Researcher: A proline, the first of four in a row, marks the site on our target, a JadX-like protein.

The target sequence is: MTSTVTNDQPATGAGSGSGSGSGSGARAEIAGLLHRYLLSLDDEELDDAWTAGLFTDDAVVAFPVSRHQGADGMAAYHRSALSAFAATQHLGSPAVVELDGPRATLRANLISTHVHHAHHALPQGSLPPLFATGTFVNGEARRTPEGWRLNLLAFRLLWADGSPPPPAR

The starting minibinder, 85 residues long, is: MDKEGLNKSQLKLIERVEKFEEKNMDKVKKVFFKSYIEIWEKTLKQFEKAVKKGKKGEKKAKKLQKDIEYLLEYMIWATEKFALI

This is the structural model for those sequences.
């Protein structure tokens, strides 16, 4: 059982500098939001606690052709998309974080690899077993009473290889 | 595609295909493997051939019509709906 009220990660940085130590700690916490998001996509167990630990109530996740607004349904939205694959792996670069008071931006590269469920038959052909994408991640975070949370993750498609999964049926 | 010999549902399908292709084939080529386009084009060509055979080709044309519908729905899904997670 996790509690969003008891985020024990301090908002202050680990640095020893006069008045500036909170910056480095905040940047690490903010980058950690993206890293945990990407790992969780491959590790499963997406539920409301996962949502509350990563996102603000009004957060947006915007993939290249689909998006979801708000914490309600966020986990289900992700589970539905992930269920189209037998396995996934999301490998993100280190995040570049720009801090501006109680707000921040994040930028990173992402390579995502997806294994299709067992061979799908096509009329007159077969589906390649893998689907891979390269995306550029633009994110935003805000400081909340429970710590930093993502209010935006937006993904811009840079390249793809293979094909998306066929529609369910 | 030559529209002579198409029945009402086949004509509606081919008009839908042509409208989709006009706007979306660049997106399809960006996200689909190269041989998918070949599969798509081959299926359309075989359908046209079956229609030109008249009554002798009718059973095959109906089967190929279903294949075209499947391939079209897949392309629409992939380029307009699927969350590219």
């Amino acid at each position: 059982m996790t509690s969003t009220v008891t985020n024990d990660q301090p908002a202050t940085g680990a640095g020893s500098g006069s008045g500036s130590g909170s910056g480095s700690g905040a940047r690490a916490e903010i980058a950690g939001l993206l890293h945990r998001y990407l790992l969780s996509l491959d590790d499963e167990e997406l539920d409301d606690a996962w949502t509350a630990g990563l996102f603000t109530d009004d957060a947006v996740v915007a993939f290249p052709v689909s998006r979801h607004q708000g914490a309600d349904g966020m986990a289900a939205y992700h589970r539905s998309a992930l269920s189209a694959f037998a396995a996934t792996q999301h490998l993100g670069s280190p995040a570049v974080v720009e801090l501006d008071g109680p707000r921040a931006t994040l930028r990173a590269n992402l390579i995502s690899t997806h294994v299709h469920h067992a061979h799908h038959a096509l009329p007159q052909g077969s589906l390649p077993p893998l689907f891979a994408t390269g995306t550029f991640v633009n994110g935003e975070a805000r400081r909340t009473p429970e710590g930093w949370r993502l209010n935006l993750l937006a993904f811009r498609l840079l390249w793809a290889d293979g094909s998306p999964p066929p529609p369910a049926r | 595609m030559d529209k002579e010999g198409l029945n009402k549902s086949q004509l509606k399908l081919i008009e839908r295909v042509e409208k989709f292709e006009e706007k979306n084939m660049d997106k399809v080529k960006k996200v689909f493997f190269k041989s998918y386009i070949e599969i798509w084009e081959k299926t359309l060509k075989q359908f046209e051939k079956a229609v030109k055979k008249g009554k002798k080709g009718e059973k095959k044309a109906k089967k190929l019509q279903k294949d075209i519908e499947y391939l079209l729905e897949y392309m629409i899904w992939a380029t307009e709906k699927f969350a590219l997670i």

Modeller: Every structure and effect here comes from a computed prediction of the interface, with nothing measured in a lab. Each variant is compared with the parent sequence, meaning the best design so far.

Researcher: In the binder's tail, Leu84 rests against the target's Pro64, Phe131 and Pro164, which starts that proline run. What does Leu84Val do?

Modeller: Predicted affinity decreases, and the binder has no reliable placement. Valine may be too short to reach across this nonpolar patch.

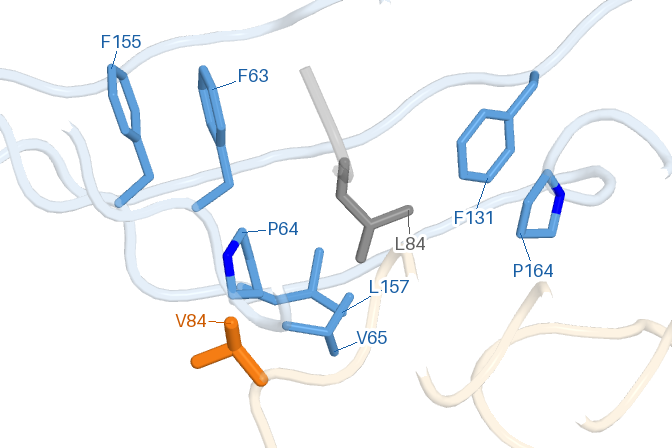
Leu84Val is overlaid on the parent's pose near target Pro64, Phe131 and Pro164, with the old side chain gray, the new one orange and target residues blue. Each close-up shows one of several predicted models, with close polar atoms joined by dashes; some don't hold up in repeat predictions, and the text doesn't count them.

Researcher: Glu73, in the binder's third helix, only grazes target Pro167. What about Glu73Pro?

Modeller: The swap is predicted to be harmful, leaving the complex uncertain. Proline lacks the backbone NH that a helix needs, so it probably distorts the helix holding binder Tyr74 and Trp77 against the proline run.

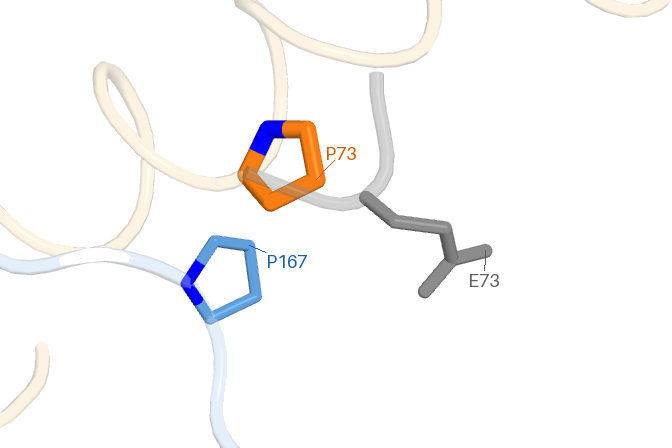
Glu73Pro is shown beside target Pro167.

Researcher: Back at Leu84, against target Pro64, Phe131 and Pro164, how does Leu84Arg fare?

Modeller: The predicted effect is negative, and no dependable arrangement emerges. Arginine has length, but its charge is probably costly to bury among these rings.

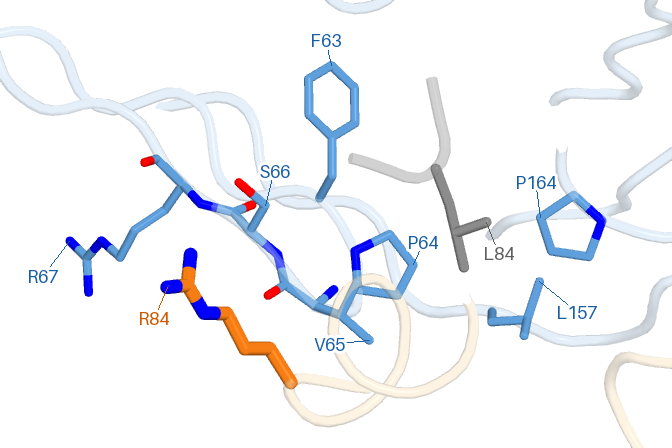
Leu84Arg is overlaid on the parent's pose near target Pro64, Val65 and Pro164.

Researcher: And Glu73Met, where the glutamate skims target Pro167?

Modeller: It is predicted to be harmless but brings no gain, so the parent sequence stays. Methionine also hardly reaches Pro167. This position seems to need helix compatibility more than charge.

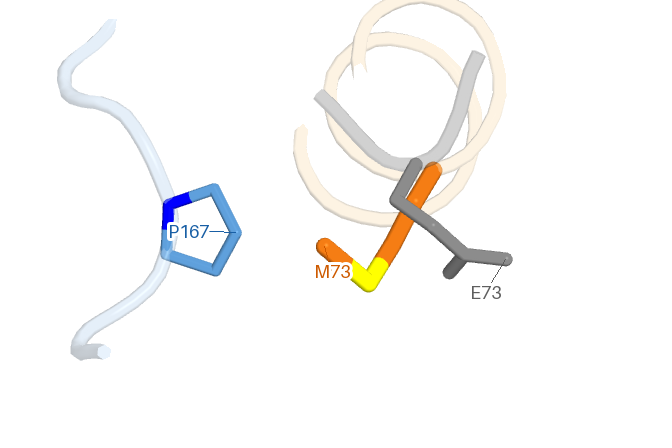
Glu73Met appears next to target Pro167.

Researcher: The binder's last residue, Ile85, nestles among target Leu41, Phe63, His78, Ala81 and Leu82, with a backbone hydrogen bond to His90. What follows from Ile85Asn?

Modeller: Predicted affinity decreases, and the binder cannot be placed with confidence. A polar amide probably suits this largely hydrophobic pocket poorly.

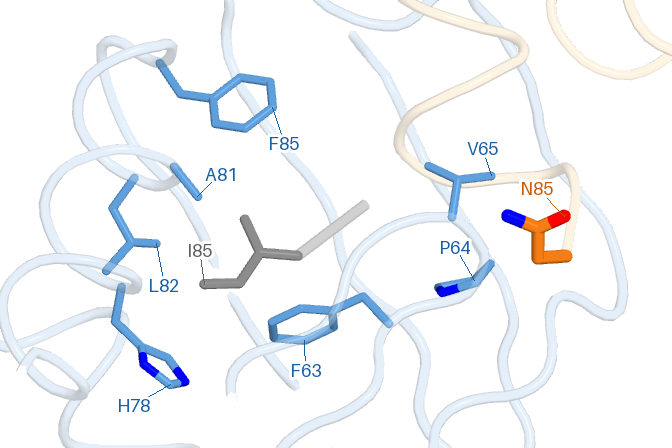
Ile85Asn is overlaid on the parent's pose among target Phe63, His78, Ala81 and Leu82.

Researcher: Asp67, in the binder's third helix, lies against target Pro123. What about Asp67Met?

Modeller: That swap is predicted to be harmful. There is no trustworthy pose, and the original contact does not explain the result.

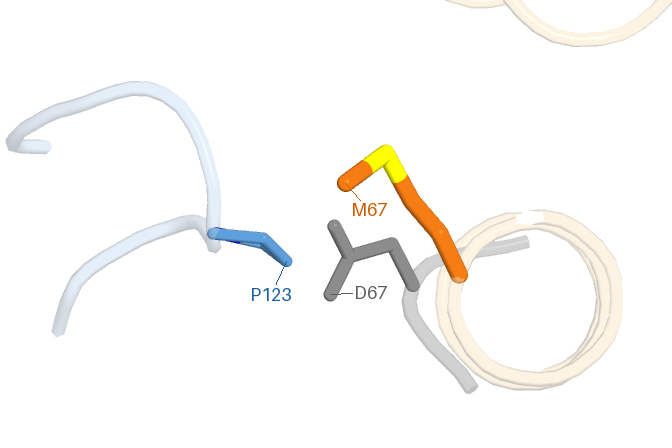
Asp67Met is shown with target Pro123.

Researcher: One variant combines Lys27Phe and Phe33Ala. Lys27, in the binder's first helix, has no steady partner. Phe33, in the following loop, touches target Pro128, Gly162 and Ser163, and hydrogen-bonds to Gly162 backbone to backbone. What happens?

Modeller: Predicted affinity increases greatly, and this becomes the parent sequence. Phe27 meets target Val65. Ala33 keeps the Pro128 and Gly162 interactions, and its backbone now bonds to Ser163. Binder Val31 gains target Ala160, while binder Phe82 loses target Ala84. New hydrophobic contact and a less crowded loop may both contribute, but neither swap is isolated.

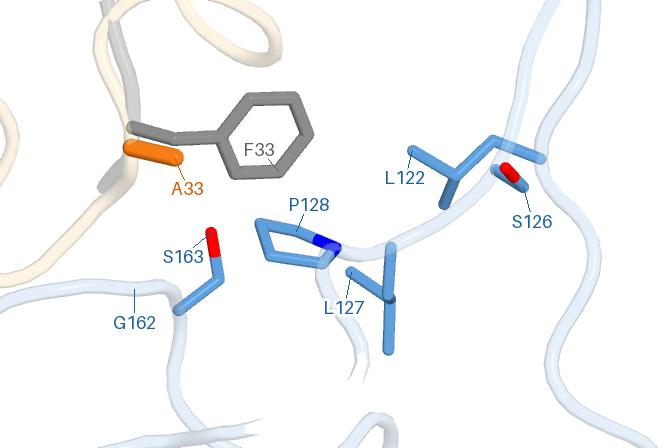
Phe33Ala is shown near target Pro128, Gly162 and Ser163.

Researcher: Binder Leu84 now touches target Pro64, Val65 and Phe131, and Ile85 occupies the same pocket. What about Leu84Ile with Ile85Val?

Modeller: Together their predicted effect is negative. Ile84 only brushes target Phe63 and Thr133. Val85 keeps the His90 bond but packs against Phe63 alone. Shape and reach seem to matter beyond hydrophobicity, though either swap could be responsible.

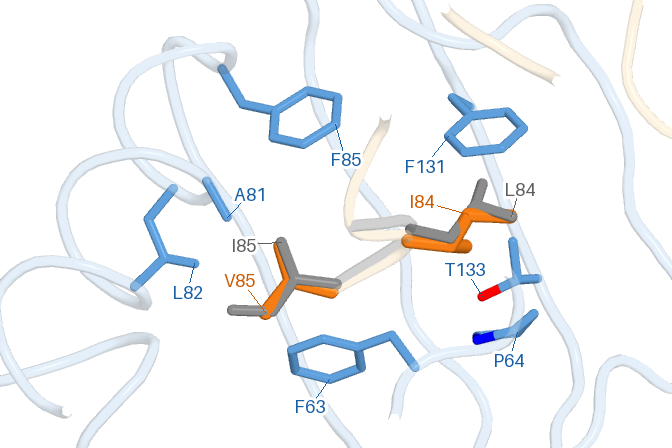
Leu84Ile and Ile85Val appear with target Phe63, Pro64, Leu82, Phe131 and Thr133.

Researcher: Trp77, in the binder's third helix, covers target Pro165, Pro166 and Pro167. How does Trp77Tyr compare?

Modeller: Predicted affinity is about unchanged, so tryptophan stays. Tyrosine still covers Pro166 and Pro167, suggesting that either aromatic face can lie against the proline rings.

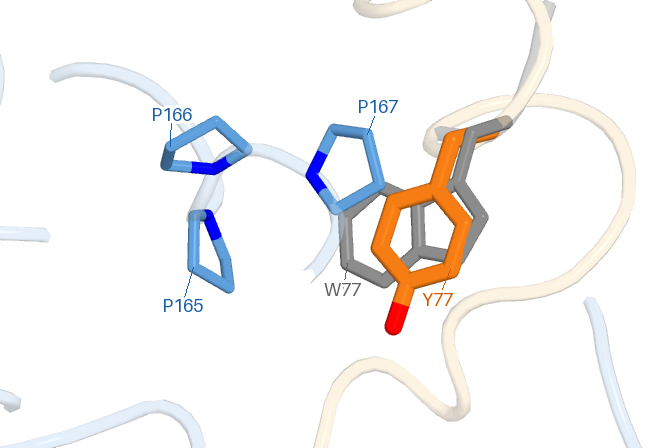
Trp77Tyr is shown beside target Pro165, Pro166 and Pro167.

Researcher: The binder's loop residue Phe32 leans on target Ser163 and Pro164. What does Phe32Tyr do?

Modeller: It is predicted to be harmful. Tyrosine keeps the same partners, and binder Phe82 gains target Ala81, so the contacts offer no clear explanation.

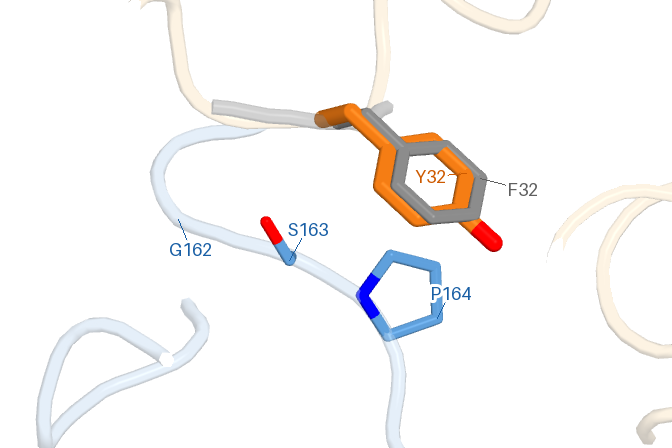
Phe32Tyr appears with target Gly162, Ser163 and Pro164.

Researcher: Suppose Phe32Leu and Trp77Leu come together, replacing the rings that lie along target Ser163 through Pro167?

Modeller: Predicted affinity decreases sharply, with no convincing placement left. Losing flat aromatic surfaces against the prolines is a plausible cause, but each swap's share is unknown.

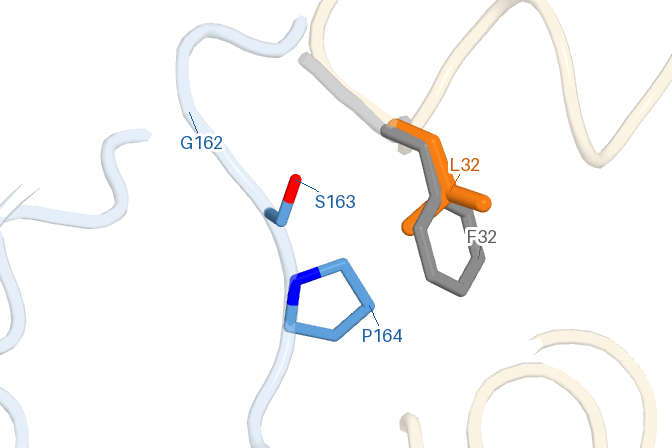
Phe32Leu is shown near target Gly162, Ser163 and Pro164.

Researcher: Tyr36, in the binder's second helix, contacts target Leu122. What about Tyr36Thr?

Modeller: The predicted effect is positive, and the swap joins the parent sequence. Thr36 touches and hydrogen-bonds to target Ser163. Binder Phe82 regains target Ala84, while binder Val31, Phe32 and Ala33 lose target Ala160, Ser163 and Pro128, respectively. A well-placed hydroxyl on a short side chain may outweigh that lost packing.

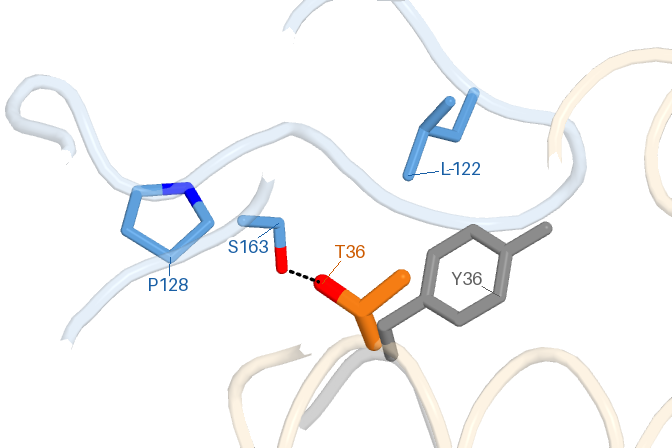
Tyr36Thr appears among target Leu122, Pro128 and Ser163.

Researcher: With binder Leu84 still on target Pro64, Val65 and Phe131, what comes of Leu84Tyr?

Modeller: This swap is predicted to be helpful and is carried forward. Tyrosine keeps those partners. Binder Val31 regains target Ala160, Trp77 bonds to the target's Pro165 backbone, and Phe82 trades target Ala84 for Pro164. Binder Ala78 loses target Pro164, and Ile85 loses its bond to target His90. A broad, uncharged ring may cover the patch better than the aliphatic side chains or arginine.

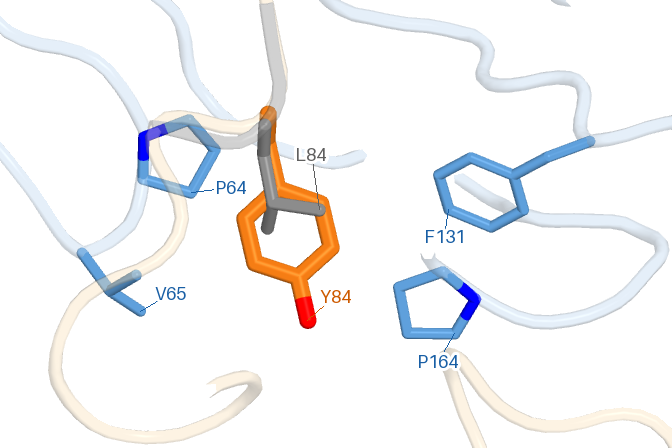
Leu84Tyr is shown with target Pro64, Val65, Phe131 and Pro164.

Researcher: In the binder's tail, Phe82 touches target Phe85, Pro164 and Pro165, while Ile85 fills its pocket with its backbone bonded to target His114. What about Phe82Trp plus Ile85Leu?

Modeller: For the pair, predicted affinity decreases. Trp82 gains target Ala81 and Ala84 but leaves Pro164. Leu85 adds a backbone bond to target His90 but loses Leu41. Among other shifts, binder Trp77 loses its bond to target Pro165. The pocket may be less well filled, though the swaps cannot be judged separately.

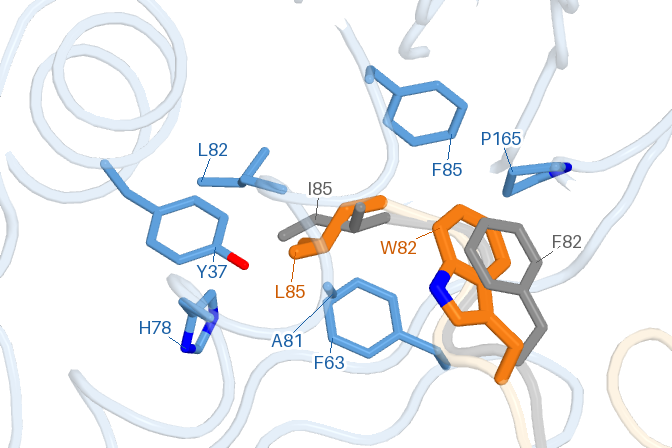
Phe82Trp and Ile85Leu appear among target Phe63, Ala81, Phe85 and Pro165.

Researcher: Binder Phe27 sits against target Val65. How does Phe27Met fare?

Modeller: The predicted effect is neutral, so phenylalanine remains. Methionine only skims target Val65 and Leu157. Binder Ala78 regains target Pro164, and binder Val31 loses target Ala160. A ring seems dispensable here.

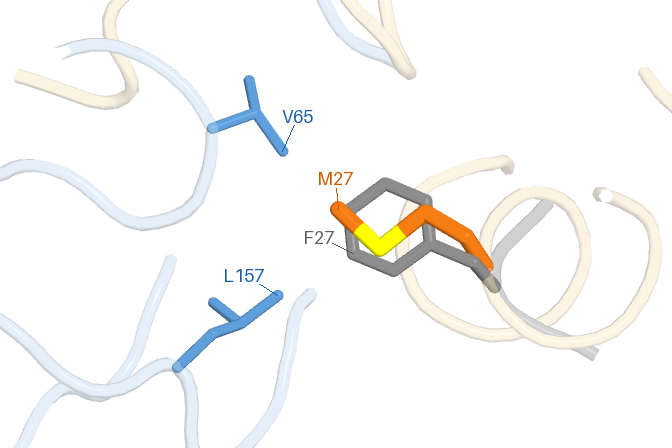
Phe27Met is shown beside target Val65 and Leu157.

Researcher: Which design is best overall?

Modeller: The one carrying Lys27Phe, Phe33Ala, Tyr36Thr and Leu84Tyr. Its interface is confidently modelled, and its predicted affinity is far above that of the start.

Its sequence is: MDKEGLNKSQLKLIERVEKFEEKNMDFVKKVFAKSTIEIWEKTLKQFEKAVKKGKKGEKKAKKLQKDIEYLLEYMIWATEKFAYI

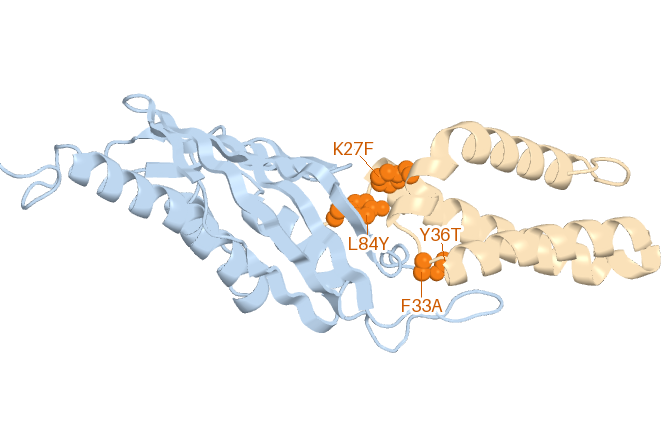
The whole final complex shows the target in pale blue and the binder in pale orange, with side chains that differ from the start as orange spheres.

Researcher: What does this target want from a binder?

Modeller: The predictions favor aromatic faces along the target's proline run, supplied by binder Phe32, Tyr74, Phe82 and either tryptophan or tyrosine at 77. In the tail, they favor Tyr84 against target Pro64, Val65 and Phe131, and Ile85 in the pocket reaching target Leu41. Near target Gly162 and Ser163, they favor small binder residues that hydrogen-bond: Thr36 and, through its backbone, Ala33, whose benefit is seen only together with the nonpolar swap at 27.

They disfavor valine or arginine at binder position 84, asparagine at 85, proline at 73, methionine at 67 and tyrosine at 32, as well as leucines at both 32 and 77. Even conservative paired swaps in the tail lower predicted affinity, so fit appears to matter there alongside hydrophobicity.